User: A tryptophan stands out on the mostly helical site of this target, tubulin-specific chaperone A from Phytophthora. These are the sequences.

Target: MLVENDVPNTRLAMQGTITSLQPEYKREIAQARDEYDRLQSVVEDNKAKIAKALTLASKLKKVMDDTVKRVEDAYWIKIREKEADLIQTIIAELGAGIIGLSDNE

Starting minibinder: DNEFKRRLAKTLDRLIDVKNDYIDNADGLKDELENGDLSDDERDKAEDAVEALDEKIDVYEALQEVLEEIIDS

The two are predicted to dock like this:
């Protein structure tokens, strides 16, 4: 028995194993593509919601800045301090959410 | 993301508290405009403040609604 005879038999066995796995690979690829499409749709919907929230938070910041110029009352200082911190926190959290969604694409 | 939504929910509670503070202040200024003894300058400033507060409260309510949608999604 020569090594060369053993080599061809090993290749045929290996090729037969690869061939029998091909339909399962195709099905798994198709399933992965379908799942990717579903996740992409969820990601795009969530991105749209977060973008809308960021637009509103930016508008709120602009309104806050305009209010400070129009109203100079010590009665409001404590609320404005809480508001300024809140708006920065919202923008940071929404920004992190967008980055997380983009990384998962 | 569970952590993202959890943090956002805590921040939403803070947003509602600030919104309610501004609603209370706007109501107080409206009462002062109706029943208070304001100089012409004080009245003009209070009217401007109410207008600015009402605009701000509207944005808070819209933002609250969108954040609730994100958290519930």
């Amino acid at each position: 028995m020569l090594v060369e005879n053993d080599v061809p038999n090993t290749r045929l066995a290996m090729q037969g194993t690869i061939t029998s796995l091909q339909p399962e690979y195709k099905r798994e690829i198709a399933q992965a593509r379908d799942e990717y499409d579903r996740l992409q749709s969820v990601v795009e919907d969530n991105k749209a919601k977060i973008a809308k929230a960021l637009t509103l938070a930016s508008k709120l910041k602009k309104v806050m800045d305009d209010t400070v110029k129009r109203v100079e009352d010590a009665y409001w200082i404590k609320i404005r301090e809480k508001e300024a911190d809140l708006i920065q926190t919202i923008i940071a959290e929404l920004g992190a959410g967008i980055i997380g969604l983009s990384d998962n694409e | 993301d569970n952590e993202f939504k959890r943090r956002l929910a805590k921040t939403l509670d803070r947003l509602i508290d600030v919104k309610n503070d501004y609603i209370d202040n706007a109501d107080g200024l409206k009462d002062e405009l109706e029943n208070g003894d304001l100089s012409d300058d004080e009245r003009d400033k209070a009217e401007d403040a109410v207008e600015a507060l009402d605009e701000k409260i509207d944005v808070y309510e819209a933002l609250q609604e969108v954040l609730e949608e994100i958290i519930d999604s």

How do they meet?

Advisor: Two binder helices lie across the target, reaching that tryptophan, Trp76, along with nonpolar residues such as Leu56 and Leu86 and charged ones such as Lys82 and Glu83. Every structure and binding outcome here is computed, with nothing measured.

User: Take each trial against the best design so far. What does editing the binder with Arg7Ala/Lys56Glu do?

Advisor: It is predicted to boost binding, and both edits stay. Position 7, in the first helix, only grazes target Glu93 either way. Position 56, in the second, trades a salt bridge with target Glu83 for a hydrogen bond to Thr67, leaving like charges close together. Binder Asp48 gains a salt bridge with target Arg70, which may compensate.

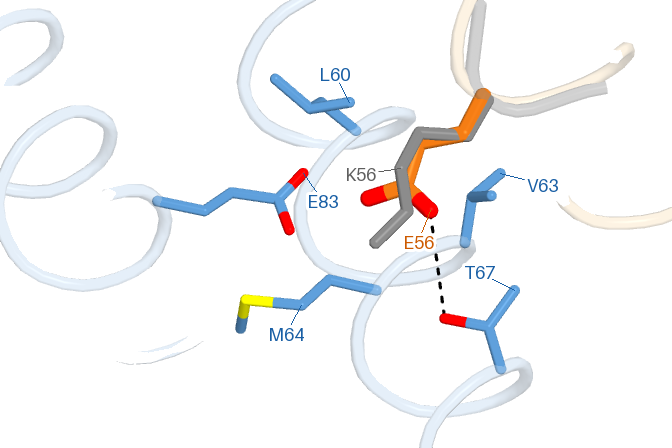
Lys56Glu near target Val63, Thr67 and Glu83, with the old side chain gray, the new one orange and target residues blue. The close-ups each come from a single predicted structure, whose polar contacts are dashed; only those that persist from model to model count as bonds in the text.

User: What about Leu53Tyr/Val66Lys?

Advisor: The design ranks far lower, with no reliable placement on the target. Leu53 originally rests against target Trp76, and Val66 against Lys52 and Ala53. A lysine beside target lysines could be repelled, though the tyrosine's bulk may also matter.

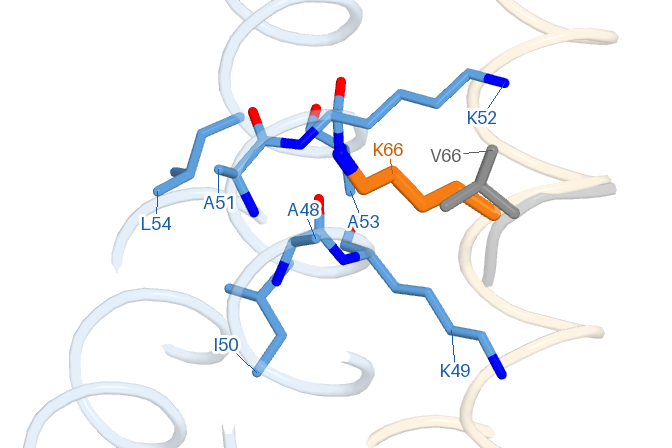
Val66Lys laid onto the earlier pose, near target Lys49, Lys52 and Ala53.

User: And Arg14Gln/Leu53Ile/Ile70Leu?

Advisor: Predicted binding is sharply reduced, and the pose is uncertain. Glutamine cannot reproduce Arg14's salt bridge with target Asp85. The other edits reshape side chains that touch target Trp76, Lys49 and Ile50, so the cause is unresolved.

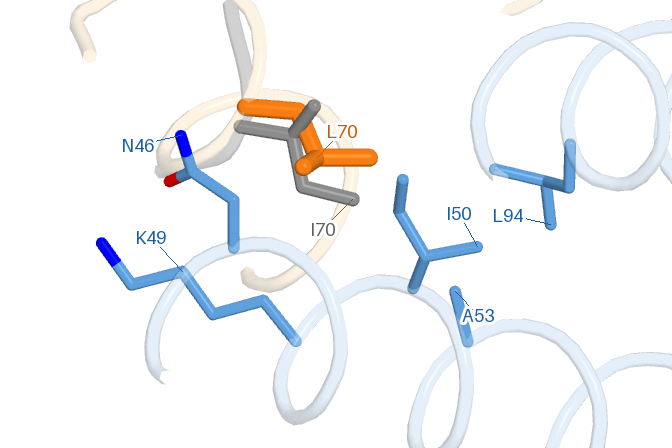
Ile70Leu laid onto the earlier pose, near target Lys49 and Ile50.

User: How does Ala7Val/Tyr22His fare?

Advisor: It ranks lower. Val7 makes fuller contact with target Glu93. His22 keeps the tyrosine's hydrogen bond to target Glu83 and its contact with Trp76, but no longer reaches Ile79, and neither does binder Asp21. The smaller ring may cover this patch less well.

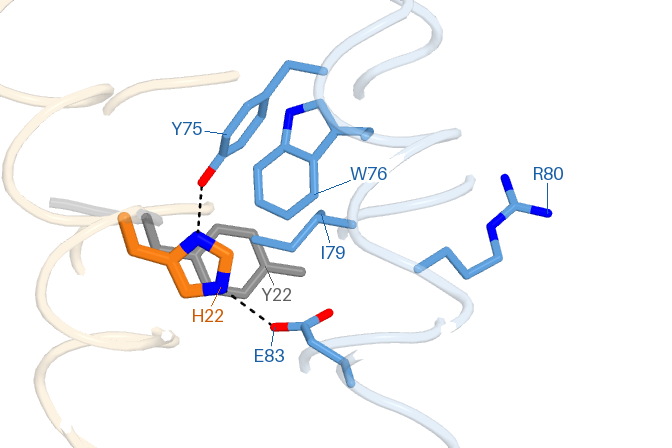
Tyr22His beside target Trp76, Ile79 and Glu83.

User: What happens with Arg14Glu/Asp21Phe?

Advisor: The pair is predicted to diminish binding greatly, leaving no dependable pose. Both edits remove first-helix salt bridges, Arg14's with target Asp85 and Asp21's with target Lys82. Glu14 would also bring a negative charge toward Asp85.

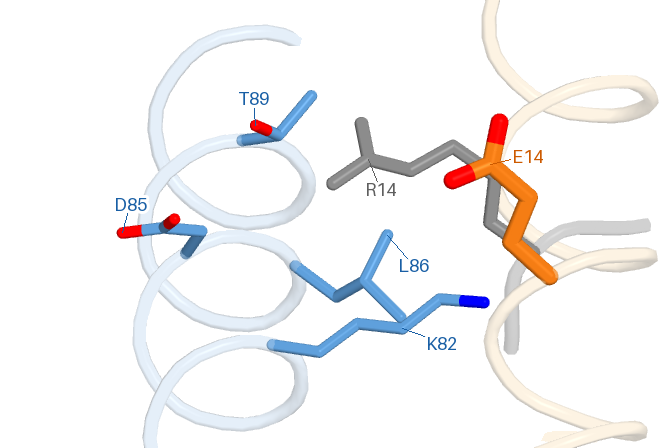
Arg14Glu near target Asp85 and Leu86.

User: And Asn25His/Leu29Lys/Glu56Ala?

Advisor: Predicted binding is improved, and all three carry forward. His25 keeps the asparagine's contact with target Tyr75 and adds a hydrogen bond to Asp73, in a target loop. Lys29 forms a salt bridge with that aspartate, whereas leucine only brushed Trp76. Ala56 gives up the hydrogen bond to target Thr67 but removes the like charge near Glu83. Any of these could contribute.

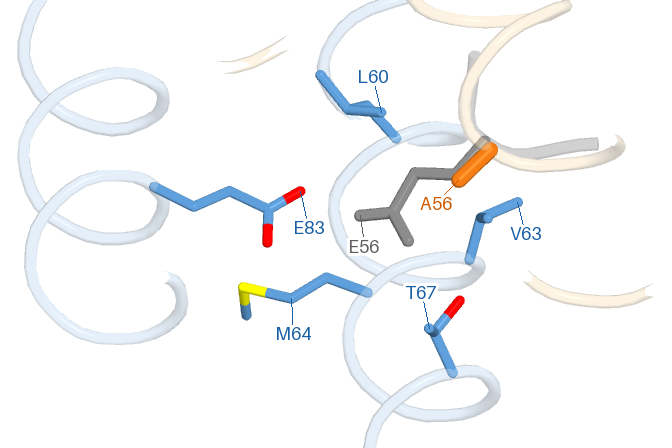
Glu56Ala near target Val63, Thr67 and Glu83.

User: What of Val18Asp/Val66Trp?

Advisor: That design ranks far lower and has no trustworthy pose. Asp18 would put a charge where valine meets target Leu86, while Trp66 may be too large for the space by target Lys49, Lys52 and Ala53.

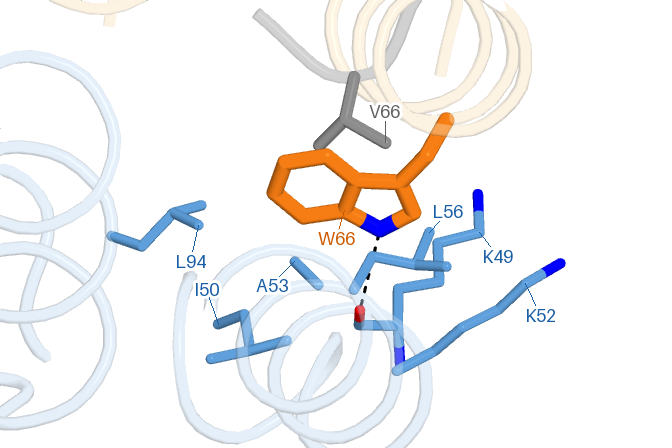
Val66Trp near target Lys49, Lys52 and Ala53.

User: How about Ala7Arg/Thr11Ser/His25Tyr?

Advisor: Predicted binding is greatly reduced. Arg7 leans on target Glu93, Ser11 preserves threonine's contacts with Ile90 and Glu93, and Tyr25 spreads across the target's Val71, Trp76 and Ile79 while still bonding to Asp73. Elsewhere, binder Glu55 loses its salt bridge with target Arg70, but the contacts hardly explain so large a drop.

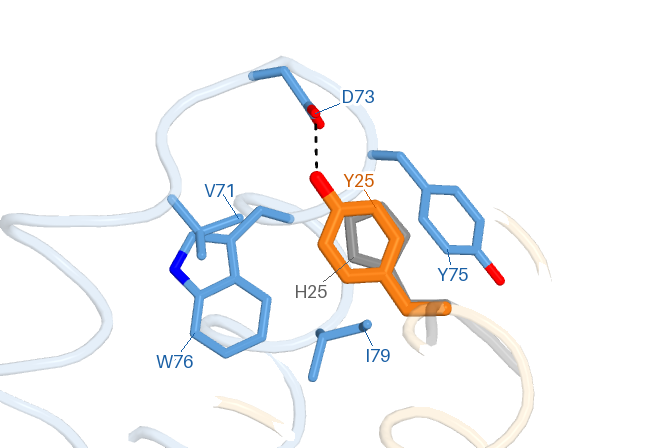
His25Tyr among target Val71, Asp73, Tyr75, Trp76 and Ile79.

User: And Leu15Val/Lys29Tyr/Leu63Trp?

Advisor: These are predicted to diminish binding severely, and the placement becomes unreliable. Val15 shortens a side chain touching target Leu86, and Tyr29 forfeits the salt bridge with target Asp73. Trp63 might crowd the surface where leucine fits against target Ala53, Leu56 and Ala57.

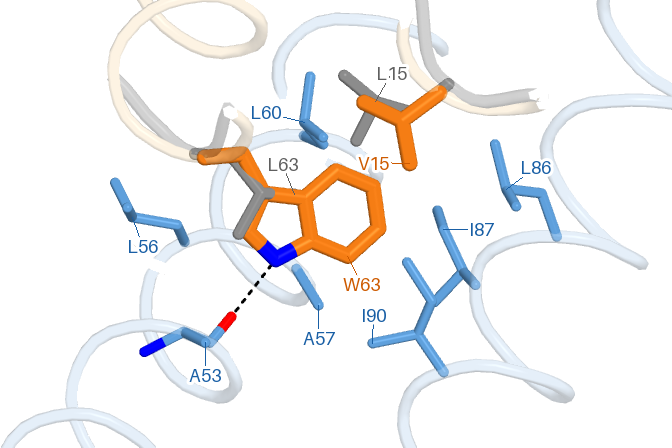
Leu63Trp and Leu15Val, with target Ala53, Leu56, Ala57 and Leu86.

User: What does Ala46Leu/Leu67Ile do?

Advisor: It ranks higher and becomes the best design so far. Both positions are in the second helix. Position 46 has no lasting target contact either way, and position 67 shifts from grazing target Ala53 and Leu94 to grazing Ile90. Such faint contacts leave the gain unexplained.

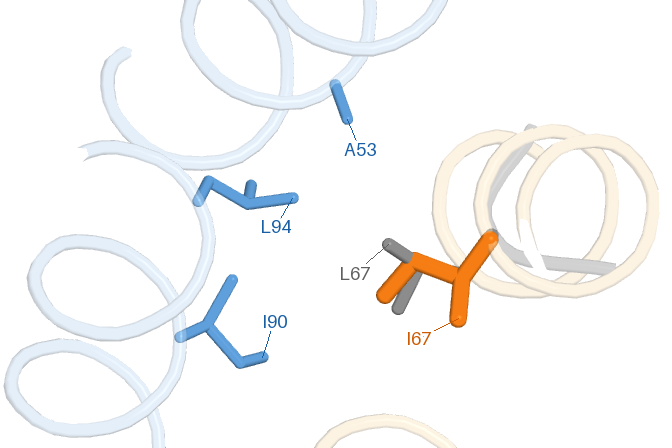
Leu67Ile near target Ala53, Ile90 and Leu94.

User: And Leu8Met/Glu55Arg?

Advisor: Predicted binding is reduced. Met8 retains leucine's contact with target Leu94 and adds Glu93. Glu55, although near target Asp66, forms a salt bridge with Arg70; arginine replaces that attraction with a like-charge pairing, a plausible cost.

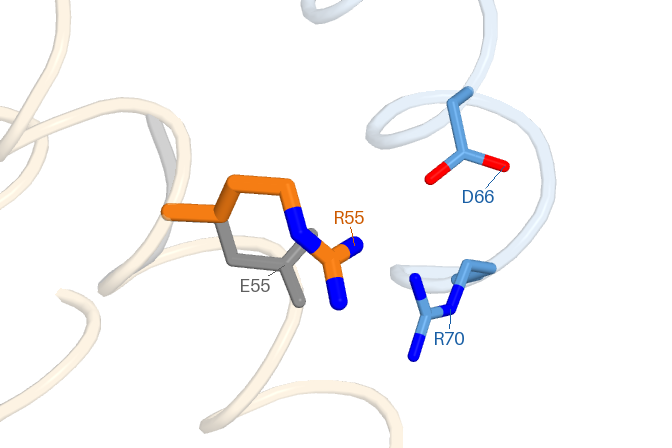
Glu55Arg near target Asp66 and Arg70.

User: What about His25Arg/Tyr60Val?

Advisor: This pair ranks lower. Arg25 makes a salt bridge with target Asp73 where histidine made a hydrogen bond. Val60 still touches target Leu60 but cannot form tyrosine's hydrogen bond to Glu83. That loss may matter, as may first-helix contacts lost with target Ile50, Ile79 and Lys82.

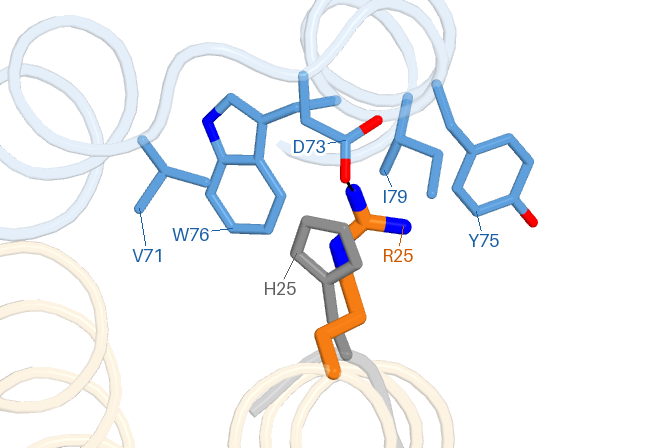
His25Arg near target Asp73 and Tyr75.

User: How does Leu8Pro/Asp21Gly fare?

Advisor: It is predicted to diminish binding. Position 8 moves from target Leu94 to Ile98 and Ile99. Gly21 makes a backbone hydrogen bond to target Tyr75 but loses aspartate's salt bridge with Lys82 and contact with Ile79. Proline and glycine also tend to destabilize helices.

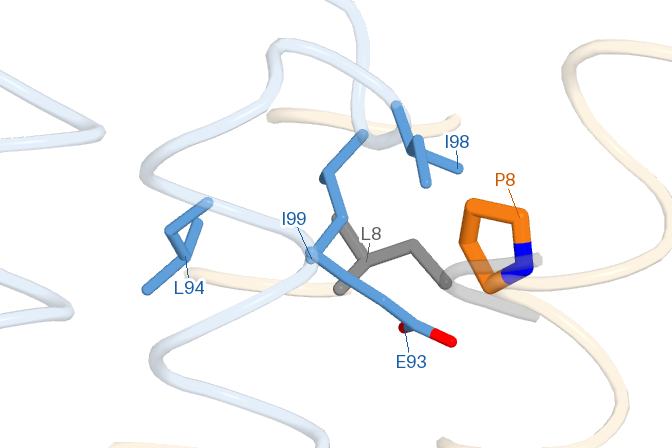
Leu8Pro near target Leu94, Ile98 and Ile99.

User: And Lys29Tyr/Glu55Arg/Tyr60Leu?

Advisor: The design ranks far lower, and its pose is in doubt. The new side chains cannot maintain the salt bridges with target Asp73 and Arg70 or the hydrogen bond to Glu83, so the losses may add up.

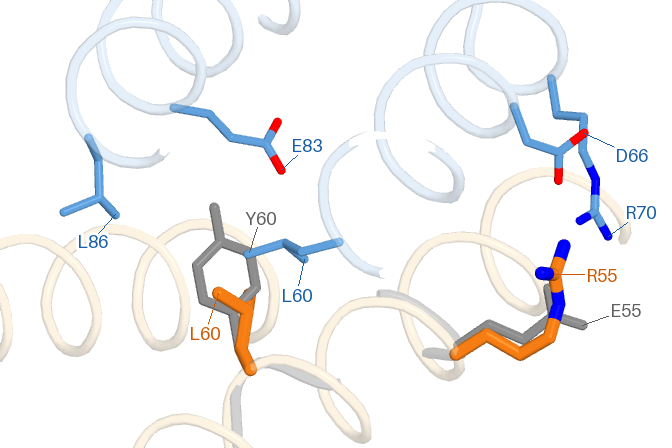
Tyr60Leu and Glu55Arg laid onto the earlier pose, near target Leu60, Arg70 and Glu83.

User: What happens with Asp1Ser/Tyr60His?

Advisor: Predicted binding is improved, and both edits are kept. Position 1, at the binder's tip, has no stable target contact before or after. His60 preserves contact with target Leu60 and the hydrogen bond to Glu83. Unlike valine or leucine, it offers a polar ring, which may suit this spot, though neither edit's share is isolated.

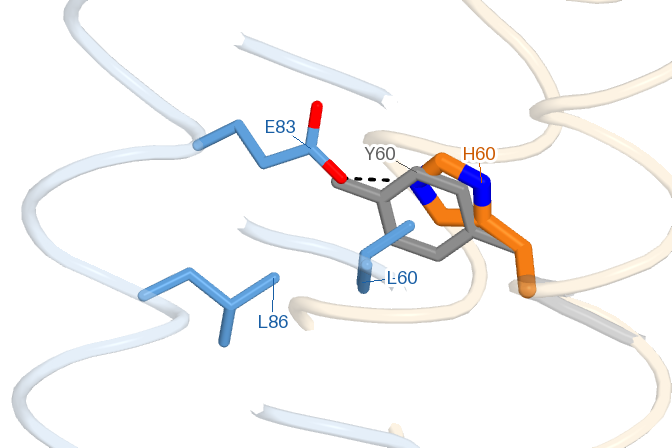
Tyr60His near target Leu60 and Glu83.

User: And Ala7Gly/Leu53Tyr/Ser73Ala?

Advisor: It ranks lower. Gly7, like alanine, only skims target Glu93. Tyr53 keeps target Trp76 but exchanges Val71 for Tyr75 and a hydrogen bond to Asp73. Ala73, at the binder's end, loses serine's hydrogen bond to target Asn46. Binder Asp17 and Tyr22 also lose polar links to target Lys82 and Glu83, perhaps outweighing the new bond.

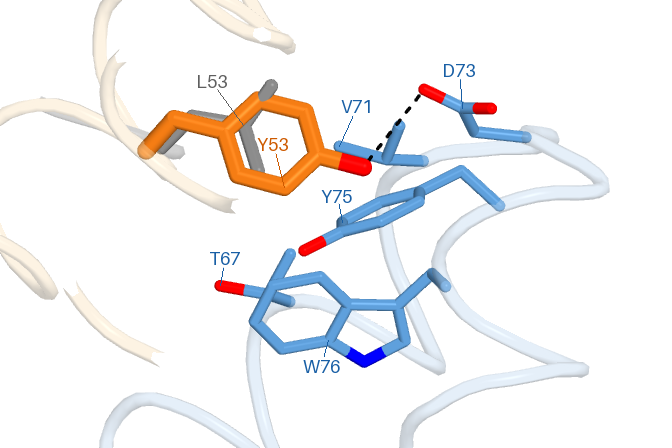
Leu53Tyr among target Val71, Asp73, Tyr75 and Trp76.

User: What about His25Leu/Ser73Leu?

Advisor: Predicted binding is reduced. The leucines add contact with target Ile79 and Lys49, respectively, but sacrifice hydrogen bonds to target Asp73 and Asn46. Nonpolar contact seems a poor substitute in at least one of these places.

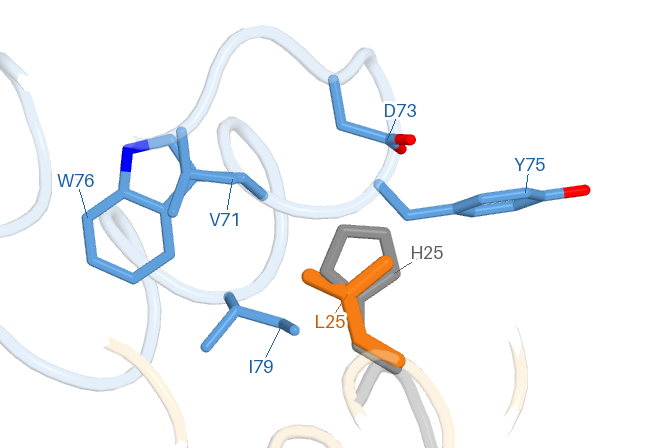
His25Leu near target Asp73, Tyr75, Trp76 and Ile79.

User: And Phe4Arg/Ala7Tyr/Leu8Phe?

Advisor: This variant ranks lower. Arg4 touches target Leu101 instead of Ile50 and Gly97. Tyr7 hydrogen-bonds to the backbone of target Glu93, and Phe8 adds Glu93 to its Leu94 contact. These gains may not offset losing Phe4's nonpolar fit and binder Ser73's bond to target Asn46.

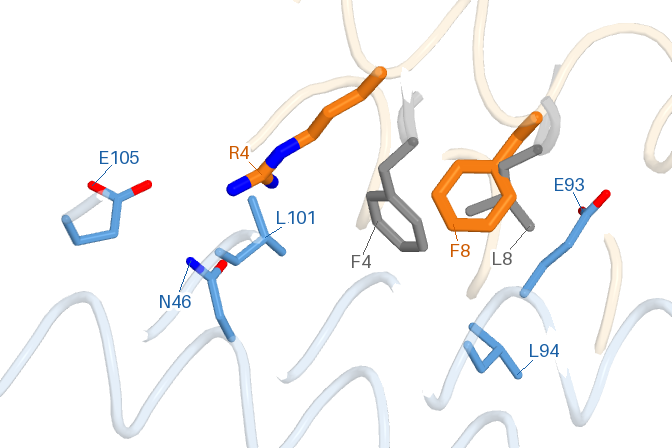
Phe4Arg and Leu8Phe, with the old binder laid onto the new pose, near target Glu93, Leu94 and Leu101.

User: Which design ranks highest overall?

Advisor: The one carrying Asp1Ser/Arg7Ala/Asn25His/Leu29Lys/Ala46Leu/Lys56Ala/Tyr60His/Leu67Ile. It ranks far higher than the start, with a confidently predicted interface.

Final sequence: SNEFKRALAKTLDRLIDVKNDYIDHADGKKDELENGDLSDDERDKLEDAVEALDEAIDVHEALQEVIEEIIDS

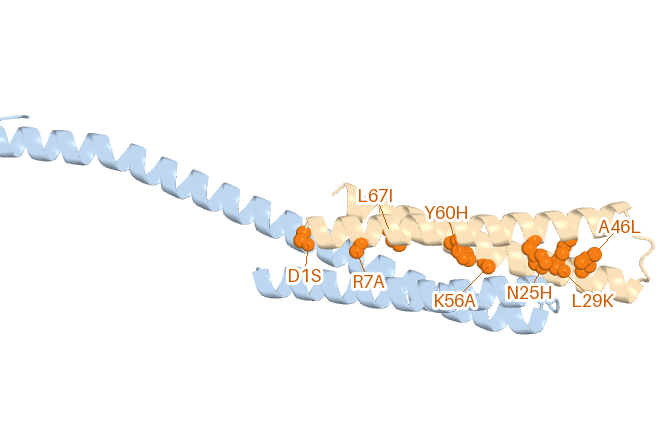
The final complex, with the target pale blue, the binder pale orange and side chains that differ from the start as orange spheres.

User: So what does this target want from a binder?

Advisor: The predictions favor nonpolar contacts along both helices, though grouped edits leave each position's role an inference. On the first helix, Phe4 meets target Ile50, Leu8 meets Leu94, and Leu15 and Val18 meet Leu86. On the second, Leu53 meets target Val71 and Trp76, while the aliphatic Val59, Leu63, Val66 and Ile70 cover the stretch from Lys49 to Leu60.

They also favor matched polar partners: positive side chains at binder positions 14 and 29 for target Asp85 and Asp73, acids at 17 and 21 for Lys82, and acids at 48, 51 and 55 for Arg70. Binder Tyr22 and His60 supply hydrogen bonds to target Glu83, His25 to Asp73, Thr11 to Glu93 and Ser73 to Asn46. Alanine suffices at binder positions 7 and 56.

The predictions discourage reversing the charges at binder positions 14 and 55, putting charge at 4, 18 or 66, bulky rings at 53, 63 or 66, and proline or glycine within the helices. Extra contact is not expected to help reliably when an existing salt bridge or hydrogen bond is lost along the way.